# Swapping side chains on a minibinder for uridylate kinase

The target is uridylate kinase from Nitratidesulfovibrio vulgaris: MSELKYKRVLLKLSGEALAGENKFGIDPATVSKICHEIADVVDMGLQVALVIGGGNIFRGLSSSAKGMDRSSADYMGMLATVLNALAVQDALEKLGHPTRVLSAITMQEVCEPYIRRRAERHLEKGRVVICAAGTGNPYFTTDTAAALRGMELKCEAIIKATKVDGVYDKDPMKHDDAVLFPRLTYVETLQRKLGVMDSTAITLAMENEVPIIVCNMFKGSIKRVVCGEEVGTIVQGG

The starting design is a 68-residue minibinder: QKKINIDLSGFSKKRQKYMRPLIYLANFTFEGDIEKYKGFTFEELLEELIKSFGFDPSLLEKFRKAFQ

A model of the two together, with the target as the first chain:
Amino acid sequence: MSELKYKRVLLKLSGEALAGENKFGIDPATVSKICHEIADVVDMGLQVALVIGGGNIFRGLSSSAKGMDRSSADYMGMLATVLNALAVQDALEKLGHPTRVLSAITMQEVCEPYIRRRAERHLEKGRVVICAAGTGNPYFTTDTAAALRGMELKCEAIIKATKVDGVYDKDPMKHDDAVLFPRLTYVETLQRKLGVMDSTAITLAMENEVPIIVCNMFKGSIKRVVCGEEVGTIVQGG
Amino acid sequence: QKKINIDLSGFSKKRQKYMRPLIYLANFTFEGDIEKYKGFTFEELLEELIKSFGFDPSLLEKFRKAFQ
């Protein structure tokens, strides 16, 4: 019998993860698998806020974006996150889980504008909230947006679901002897330049004493993490 | 240098604000095949864009309702 460790979490998903093995776009089977796991933890009473990247649709630094105005490329990246958010909303609602997409850029015909008080109210009512279009500011990453939204919504943890089991001393996809860190401090993470999140995101979490947990999105790890199991890597104060 | 251009003058300024980024994304996505989409309405272009990403048809329906 499992009990939740957290009341509210911010779950960060990469857009690339939604593609599964496809080079771009989404893989419906992958989206379904992730949404079933989210549905399970919501059924346990967890309040879930999501941030989803857009790299499966648009990568602003790709050669195809070369010659495009930087501001336009960044705003297209934000639009890509809105599209992914709407796809996940549709999948969750088909599973019977009311979901609200709240966007930092105005798209009132398809989603709500992001307003912190409304996001909090949705979460309190048991609705999933997807915060799209980052901060609305093209200079901030989706990781920074995830940290900011996690702090604003008073989430007790930021969970970054990735393709690997957690944070390693070197790339485990390239090195058989890569060693997983079960625990790191914020300062260690910044000093060693470990690939958890960008330094702005880590600093925001540190200042607010919110742990960052990195786990594998494909091994049922999200459910285990929110139940207090030591899976993946936890980044917190010393 | 050729780009997909859609006449947006029949749409409200509010709608044009989000339609323009979608047209930019379509120009990026279909860069090597622009001539195929000349003469398309916005709705036709959006349908092709959504299909190209593999999204469920229900997403397209959500957008169609937003334009009515």

The site spans a hydrophobic stretch of the target, including Ile26, Ile57, Phe58, Met76, Leu79, Leu83 and Leu86, bordered by its charged Asp90, Lys94 and Glu109. Below, target residues are marked as such, and all others belong to the binder.

All structures and binding effects here are model predictions, and experiments might show something different. Each trial modifies the best design so far and is compared with it.

## 1. What does A66G do?

Result: Predicted binding is about the same, and the swap is not kept. Ala66, in helix 3, rests against target Glu109, which glycine only grazes. The methyl group seems to contribute little.

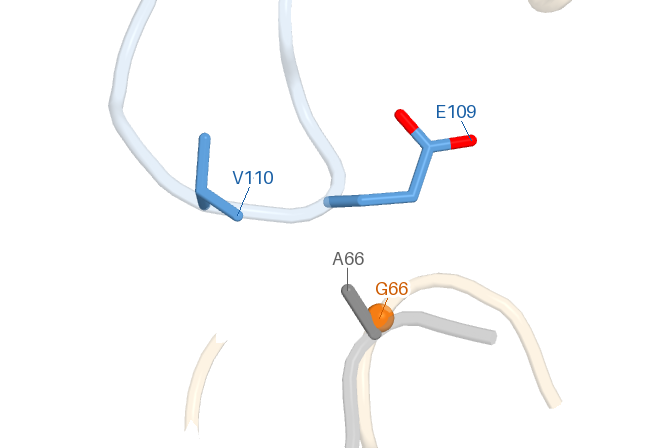
A66G beside target Glu109 and Val110, with the old side chain gray, the new one orange and target residues blue. Each close-up shows one of several predicted models, with close polar atoms joined by dashes; the text counts only contacts that most of the models share.

## 2. How does A66S fare?

Result: It underperforms in silico, so Ala66 stays. Serine adds a hydroxyl where alanine meets target Glu109, but the model cannot place this variant reliably, leaving the cause unclear.

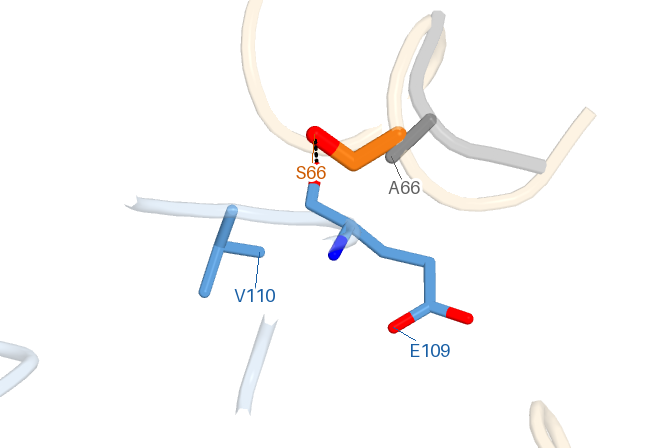
A66S with target Glu109 and Val110.

## 3. What comes of Y18F + P21A + S58E?

Result: The variant is predicted to bind worse and is dropped. In helix 1, Tyr18 lies against target Met107 and Glu109, while Pro21 skims the surface. In helix 3, Ser58 hydrogen-bonds to target Asp90 and Lys94. Glutamate might repel that aspartate, but the new pose is uncertain and no swap is isolated.

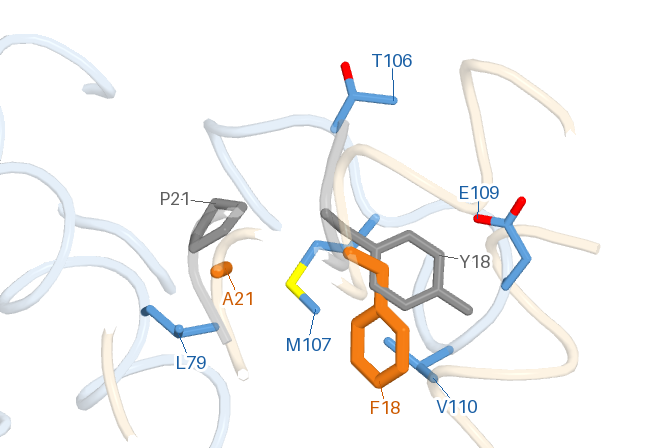
Y18F and P21A laid onto the earlier design's pose, near target Leu79, Met107 and Glu109.

## 4. What about S58P?

Result: The calculation disfavors it, and Ser58 remains. Proline has no hydroxyl to offer target Asp90 and Lys94, and it may distort helix 3. No dependable pose is available to check either idea.

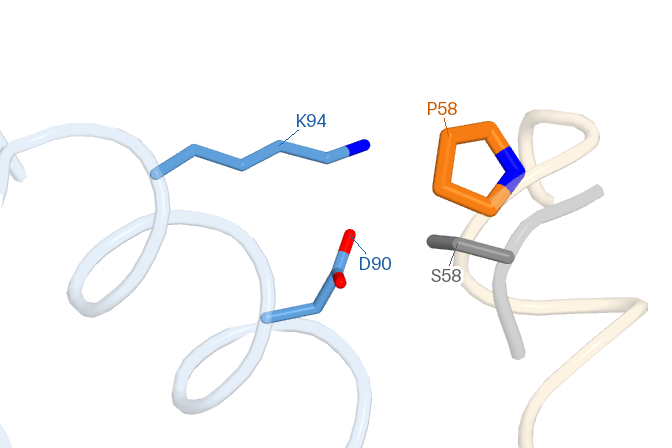
S58P overlaid on the earlier design's pose, with target Asp90 and Lys94.

## 5. How does R15L + E31K + L59M compare?

Result: The set is expected to reduce affinity and is discarded. Arg15 in helix 1 meets target Glu109, loop residue Glu31 brushes target Ser64, and Leu59 in helix 3 covers target Leu86. Losing a positive charge beside the glutamate or reshaping the leucine contact could matter, though the variant's placement is unresolved.

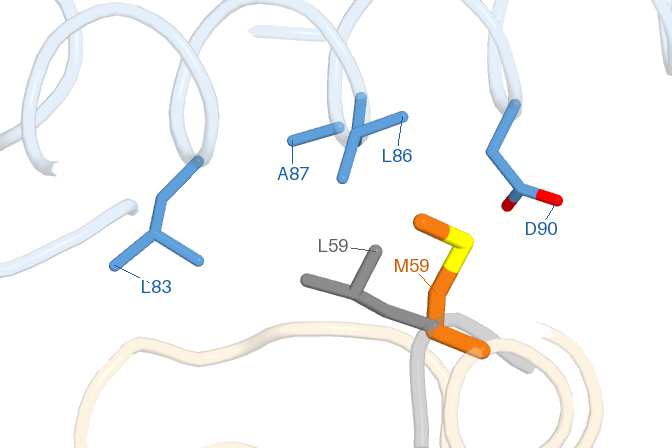
L59M among target Leu83, Leu86, Ala87 and Asp90.

## 6. What happens with F53M + D56W + S58D?

Result: This combination underperforms in silico and is set aside, with no trustworthy pose. Phe53 in helix 2 sits against target Phe24 and Ile57, and loop residue Asp56 forms a salt bridge with target Lys94. The swaps remove that ring and that charge and put an acid near target Asp90, any of which might be costly.

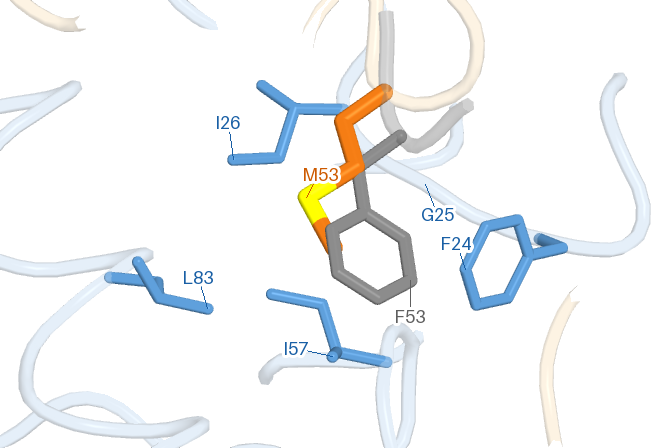
F53M near target Phe24, Ile26 and Ile57.

## 7. What is the effect of F55L?

Result: Binding is predicted to be worse, so Phe55 stays. From its loop, the ring nestles among target Ile26, Ile57, Leu83 and Ala87. Leucine is also hydrophobic but smaller, and may underfill this hollow, although its position cannot be modelled with confidence.

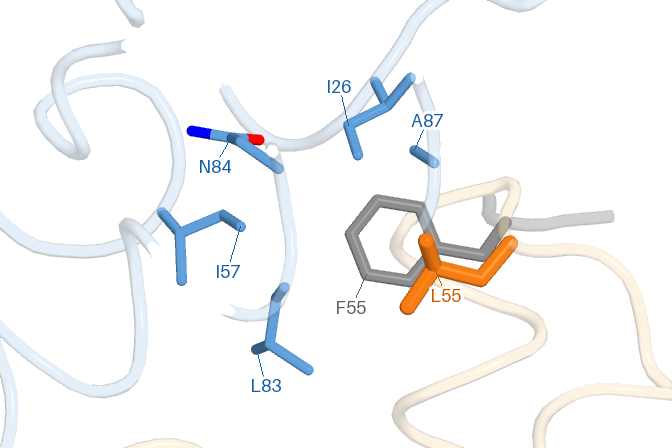
F55L amid target Ile26, Ile57, Leu83 and Ala87.

## 8. Where does L22M lead?

Result: Expected affinity is essentially unchanged, and Leu22 is retained. Either side chain reaches from helix 1 to target Leu79, suggesting some freedom in hydrophobic shape. Elsewhere, Pro21 gains contact with target Met76, while Phe28 loses target Phe58.

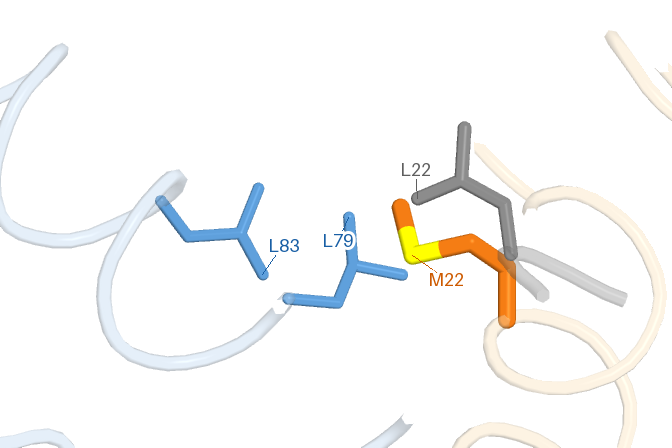
L22M with target Leu79 and Leu83.

## 9. How does F28Y perform?

Result: It is predicted to bind better and becomes the best design so far. Phe28 in helix 1 lies against target Phe58 and Ser64. Tyrosine keeps those contacts, reaches target Met68 and hydrogen-bonds to target Ser62. A ring tipped with a hydroxyl probably suits this partly hydrophobic, partly polar patch.

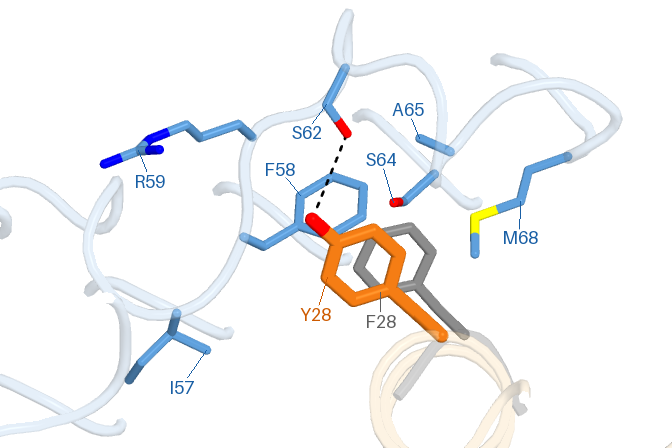
F28Y near target Phe58, Ser62, Ser64 and Met68.

## 10. What does R15K + Y24D do?

Result: The calculation favors the pair, and both swaps carry forward. Arg15 has a salt bridge to target Glu109 at this stage, whereas Lys15 finds no steady partner. Also in helix 1, Tyr24 touches target Ser72 and Met76, and Asp24 keeps only the methionine. Tyr28 gains a hydrogen bond to the backbone of target Arg59, so the benefit may be indirect. The swapped residues' own contacts do not explain it.

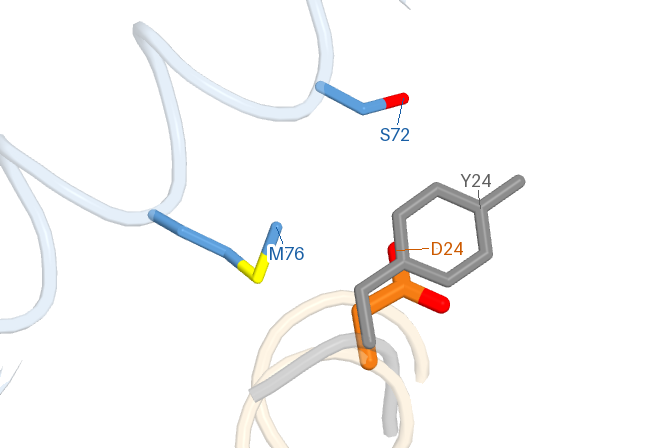
Y24D beside target Ser72 and Met76.

## 11. What follows from Y18N + Y28T + D56K?

Result: Affinity is expected to fall sharply, and the swaps are dropped. Short side chains replace Tyr18, which covers target Met107, and Tyr28, which covers target Phe58 and bonds to target Ser62. Lys56 reverses the charge facing target Lys94. Each could hurt, but no credible pose emerges and their effects cannot be separated.

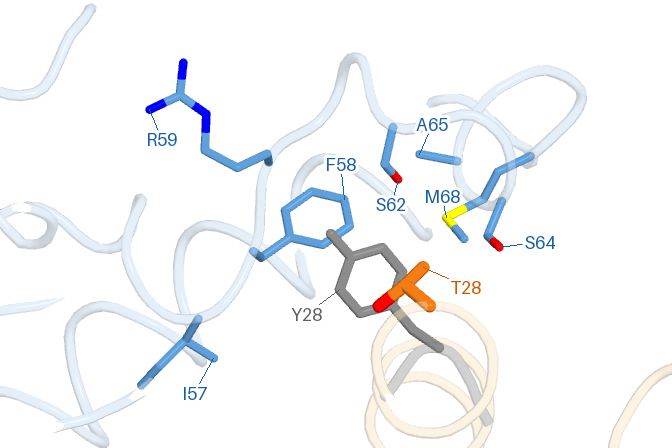
Y28T with target Phe58, Arg59, Ser62 and Met68.

## 12. What about K14Y?

Result: It performs about equally in silico and is not adopted. Lys14 in helix 1 hardly reaches target Gln108 and Glu109, whereas tyrosine hydrogen-bonds to the former's backbone and to the latter. Tyr18 bonds to the backbone of target Thr106 but stops resting on target Glu109, so gains and losses may cancel.

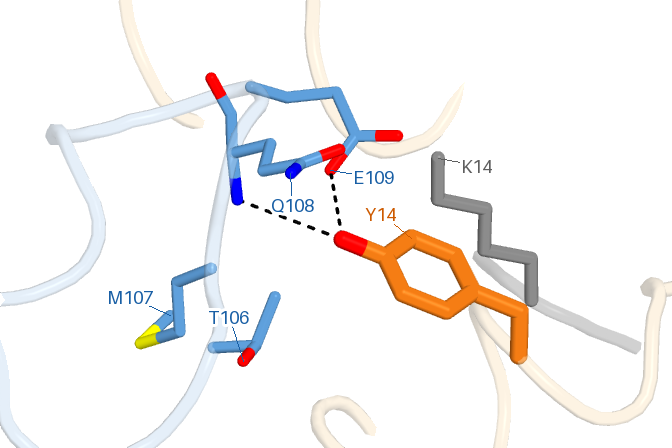
K14Y near target Thr106, Gln108 and Glu109.

## 13. How does K14Y + L22I + S52Y fare?

Result: The trio is expected to enhance affinity and becomes the best design so far. Tyr14 only skims the target here, and Ile22 keeps leucine's contact with target Leu79. In helix 2, Tyr52 lies against target Phe24, which serine hardly reached, and Phe63 gains target Met107 elsewhere. The aromatic pairing is a plausible contributor, but S52Y is not tested alone.

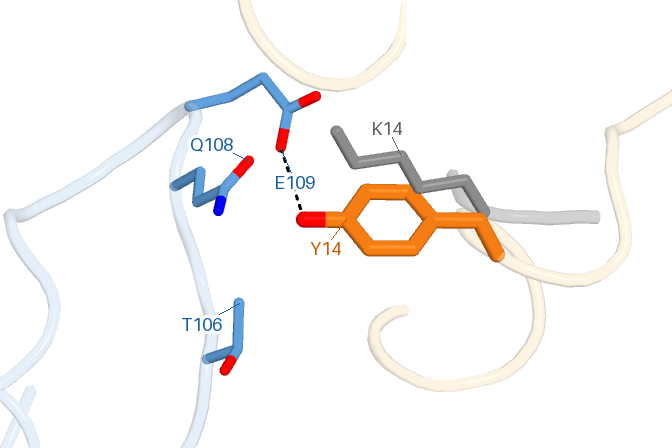
K14Y with target Thr106, Gln108 and Glu109.

## 14. What does A66S do in this background?

Result: It outperforms the best design so far in silico and is kept. Where alanine rests on target Glu109, serine just brushes it and target Val110. Meanwhile Lys15 and Tyr18 settle against that glutamate, the tyrosine forming a hydrogen bond and leaving target Thr106. The same swap is disfavored in trial 2, so its effect apparently depends on the surrounding residues.

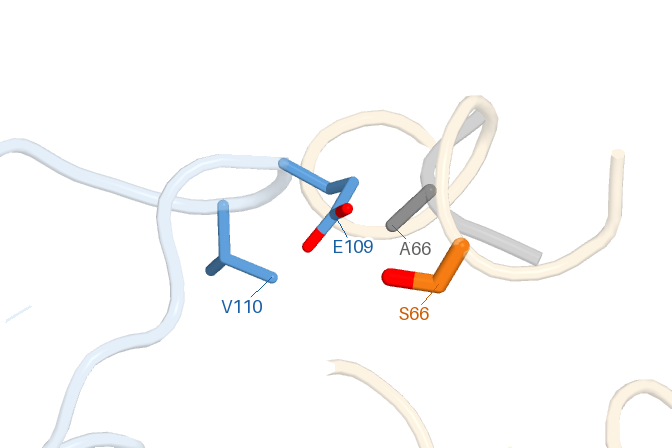
A66S next to target Glu109 and Val110.

## 15. What comes of M19L + P21A + D56P?

Result: The variant is predicted to bind better, and all its swaps carry forward. Position 19 has no stable target contact before or after. Ala21 keeps proline's contact with target Tyr75, adds target Leu79, and may make helix 1 more regular. Pro56 gives up the salt bridge to target Lys94 and rests on target Ala87 and Asp90, removing an acid that could repel the latter. Tyr14 and Lys15 also gain polar bonds to target Glu109. No swap can be credited individually.

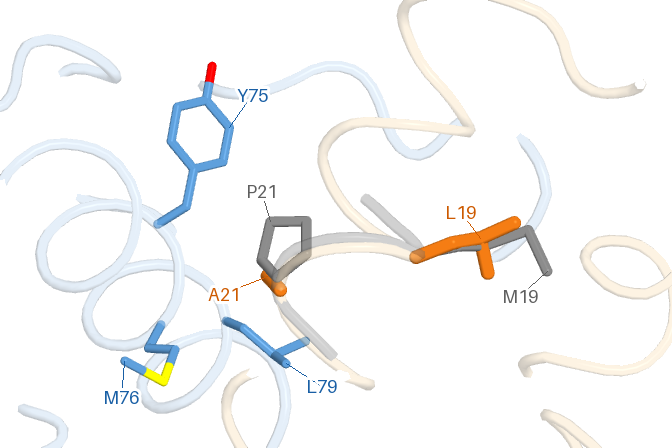
P21A and M19L near target Tyr75, Met76 and Leu79.

## 16. How does G54F + P56N + K62L compare?

Result: The calculation strongly disfavors it, and nothing is kept. Gly54 skirts target Ile26 and Pro28, Pro56 lies on target Ala87 and Asp90, and Lys62 in helix 3 touches the target only lightly. Replacing both glycine and proline could reshape the loop holding Phe55, but the pose is too uncertain to tell.

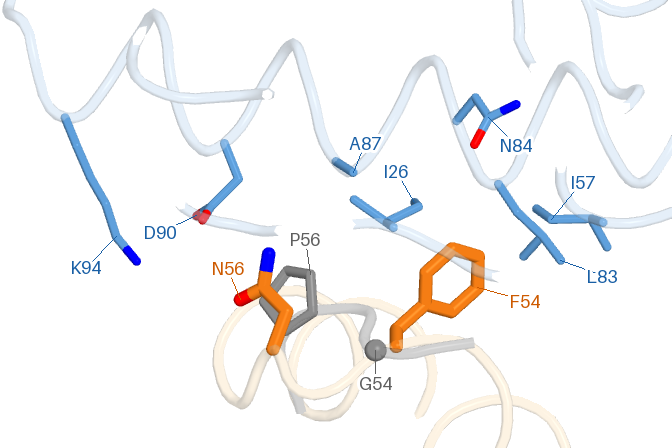
G54F and P56N with target Ile26, Ile57, Ala87 and Asp90.

## 17. What happens with D24Y + E31Q + F53E?

Result: Predicted binding is far worse, with no reliable placement, and the set is discarded. By now Asp24 hydrogen-bonds to target Ser72, and Glu31 forms a salt bridge with target Lys66. The swaps remove both acids and put a charge where Phe53 meets target Phe24, Gly25 and Ile57. Burying that charge is a likely, though unisolated, penalty.

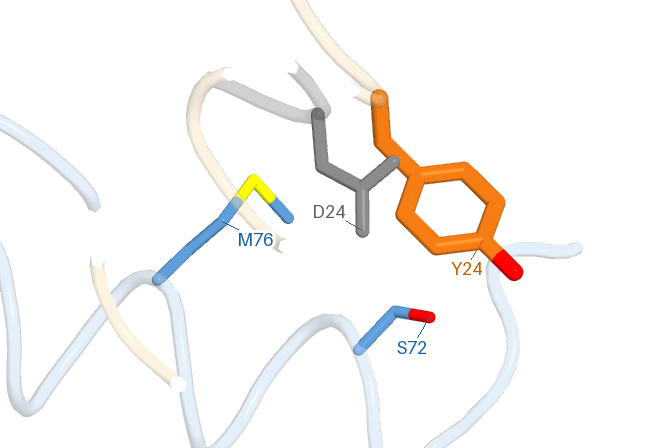
D24Y superimposed on the earlier design's pose, beside target Ser72 and Met76.

## 18. What is the effect of K3R?

Result: The calculation shows no clear difference, and Lys3 stays. This loop position has no steady target contact with either residue, and the positive charge is preserved.

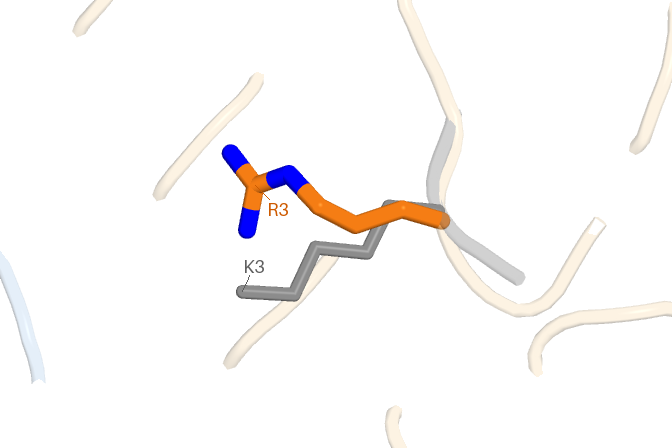
K3R, with no target residue close enough to draw.

## The final design

The overall best comes from trial 15 and is predicted to bind far better than the start. It carries K14Y + R15K + M19L + P21A + L22I + Y24D + F28Y + S52Y + D56P + A66S.

Its sequence is: QKKINIDLSGFSKYKQKYLRAIIDLANYTFEGDIEKYKGFTFEELLEELIKYFGFPPSLLEKFRKSFQ

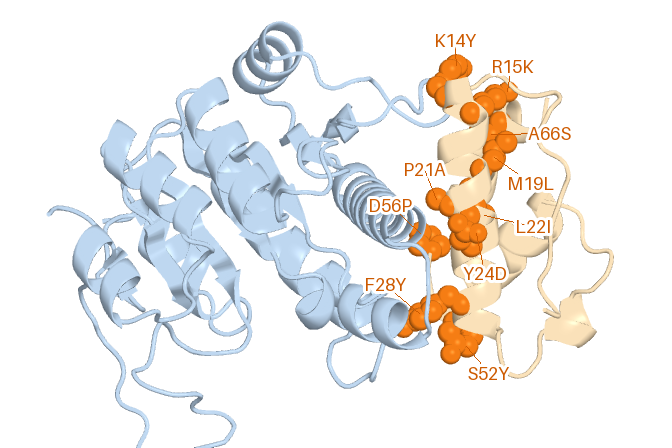
The whole final complex, with the target pale blue, the binder pale orange and side chains that differ from the start as orange spheres.

## What this target wants

The predictions favor a hydrophobic center. Phe53 and Phe55 cover the region around target Ile26 and Ile57, with Tyr52 against target Phe24. Ile22, Leu25, Leu59 and Phe63 cover target Met76, Leu79, Leu83 and Leu86, although Leu25 and Phe63 are never varied.

Around that center, they favor side chains able to form polar bonds. Tyr28 has the clearest support, with its ring on target Phe58 and a hydrogen bond to target Ser62. Tyr14, Lys15 and Tyr18 gather at target Glu109, while Asp24, Glu31 and Ser58 pair with target Ser72, Lys66 and Asp90, respectively. Ala21 and Pro56 supply compact contacts, with support only from a combined trial.

The calculations argue against leucine at 55 and proline at 58. More tentatively, since the evidence comes from grouped swaps, they disfavor a charge at 53, acids at 58, short replacements for Tyr18 and Tyr28, and replacing Gly54 and Pro56 together. Serine at 66 is favored only in the later background, so a swap at the rim is worth rechecking once other residues change.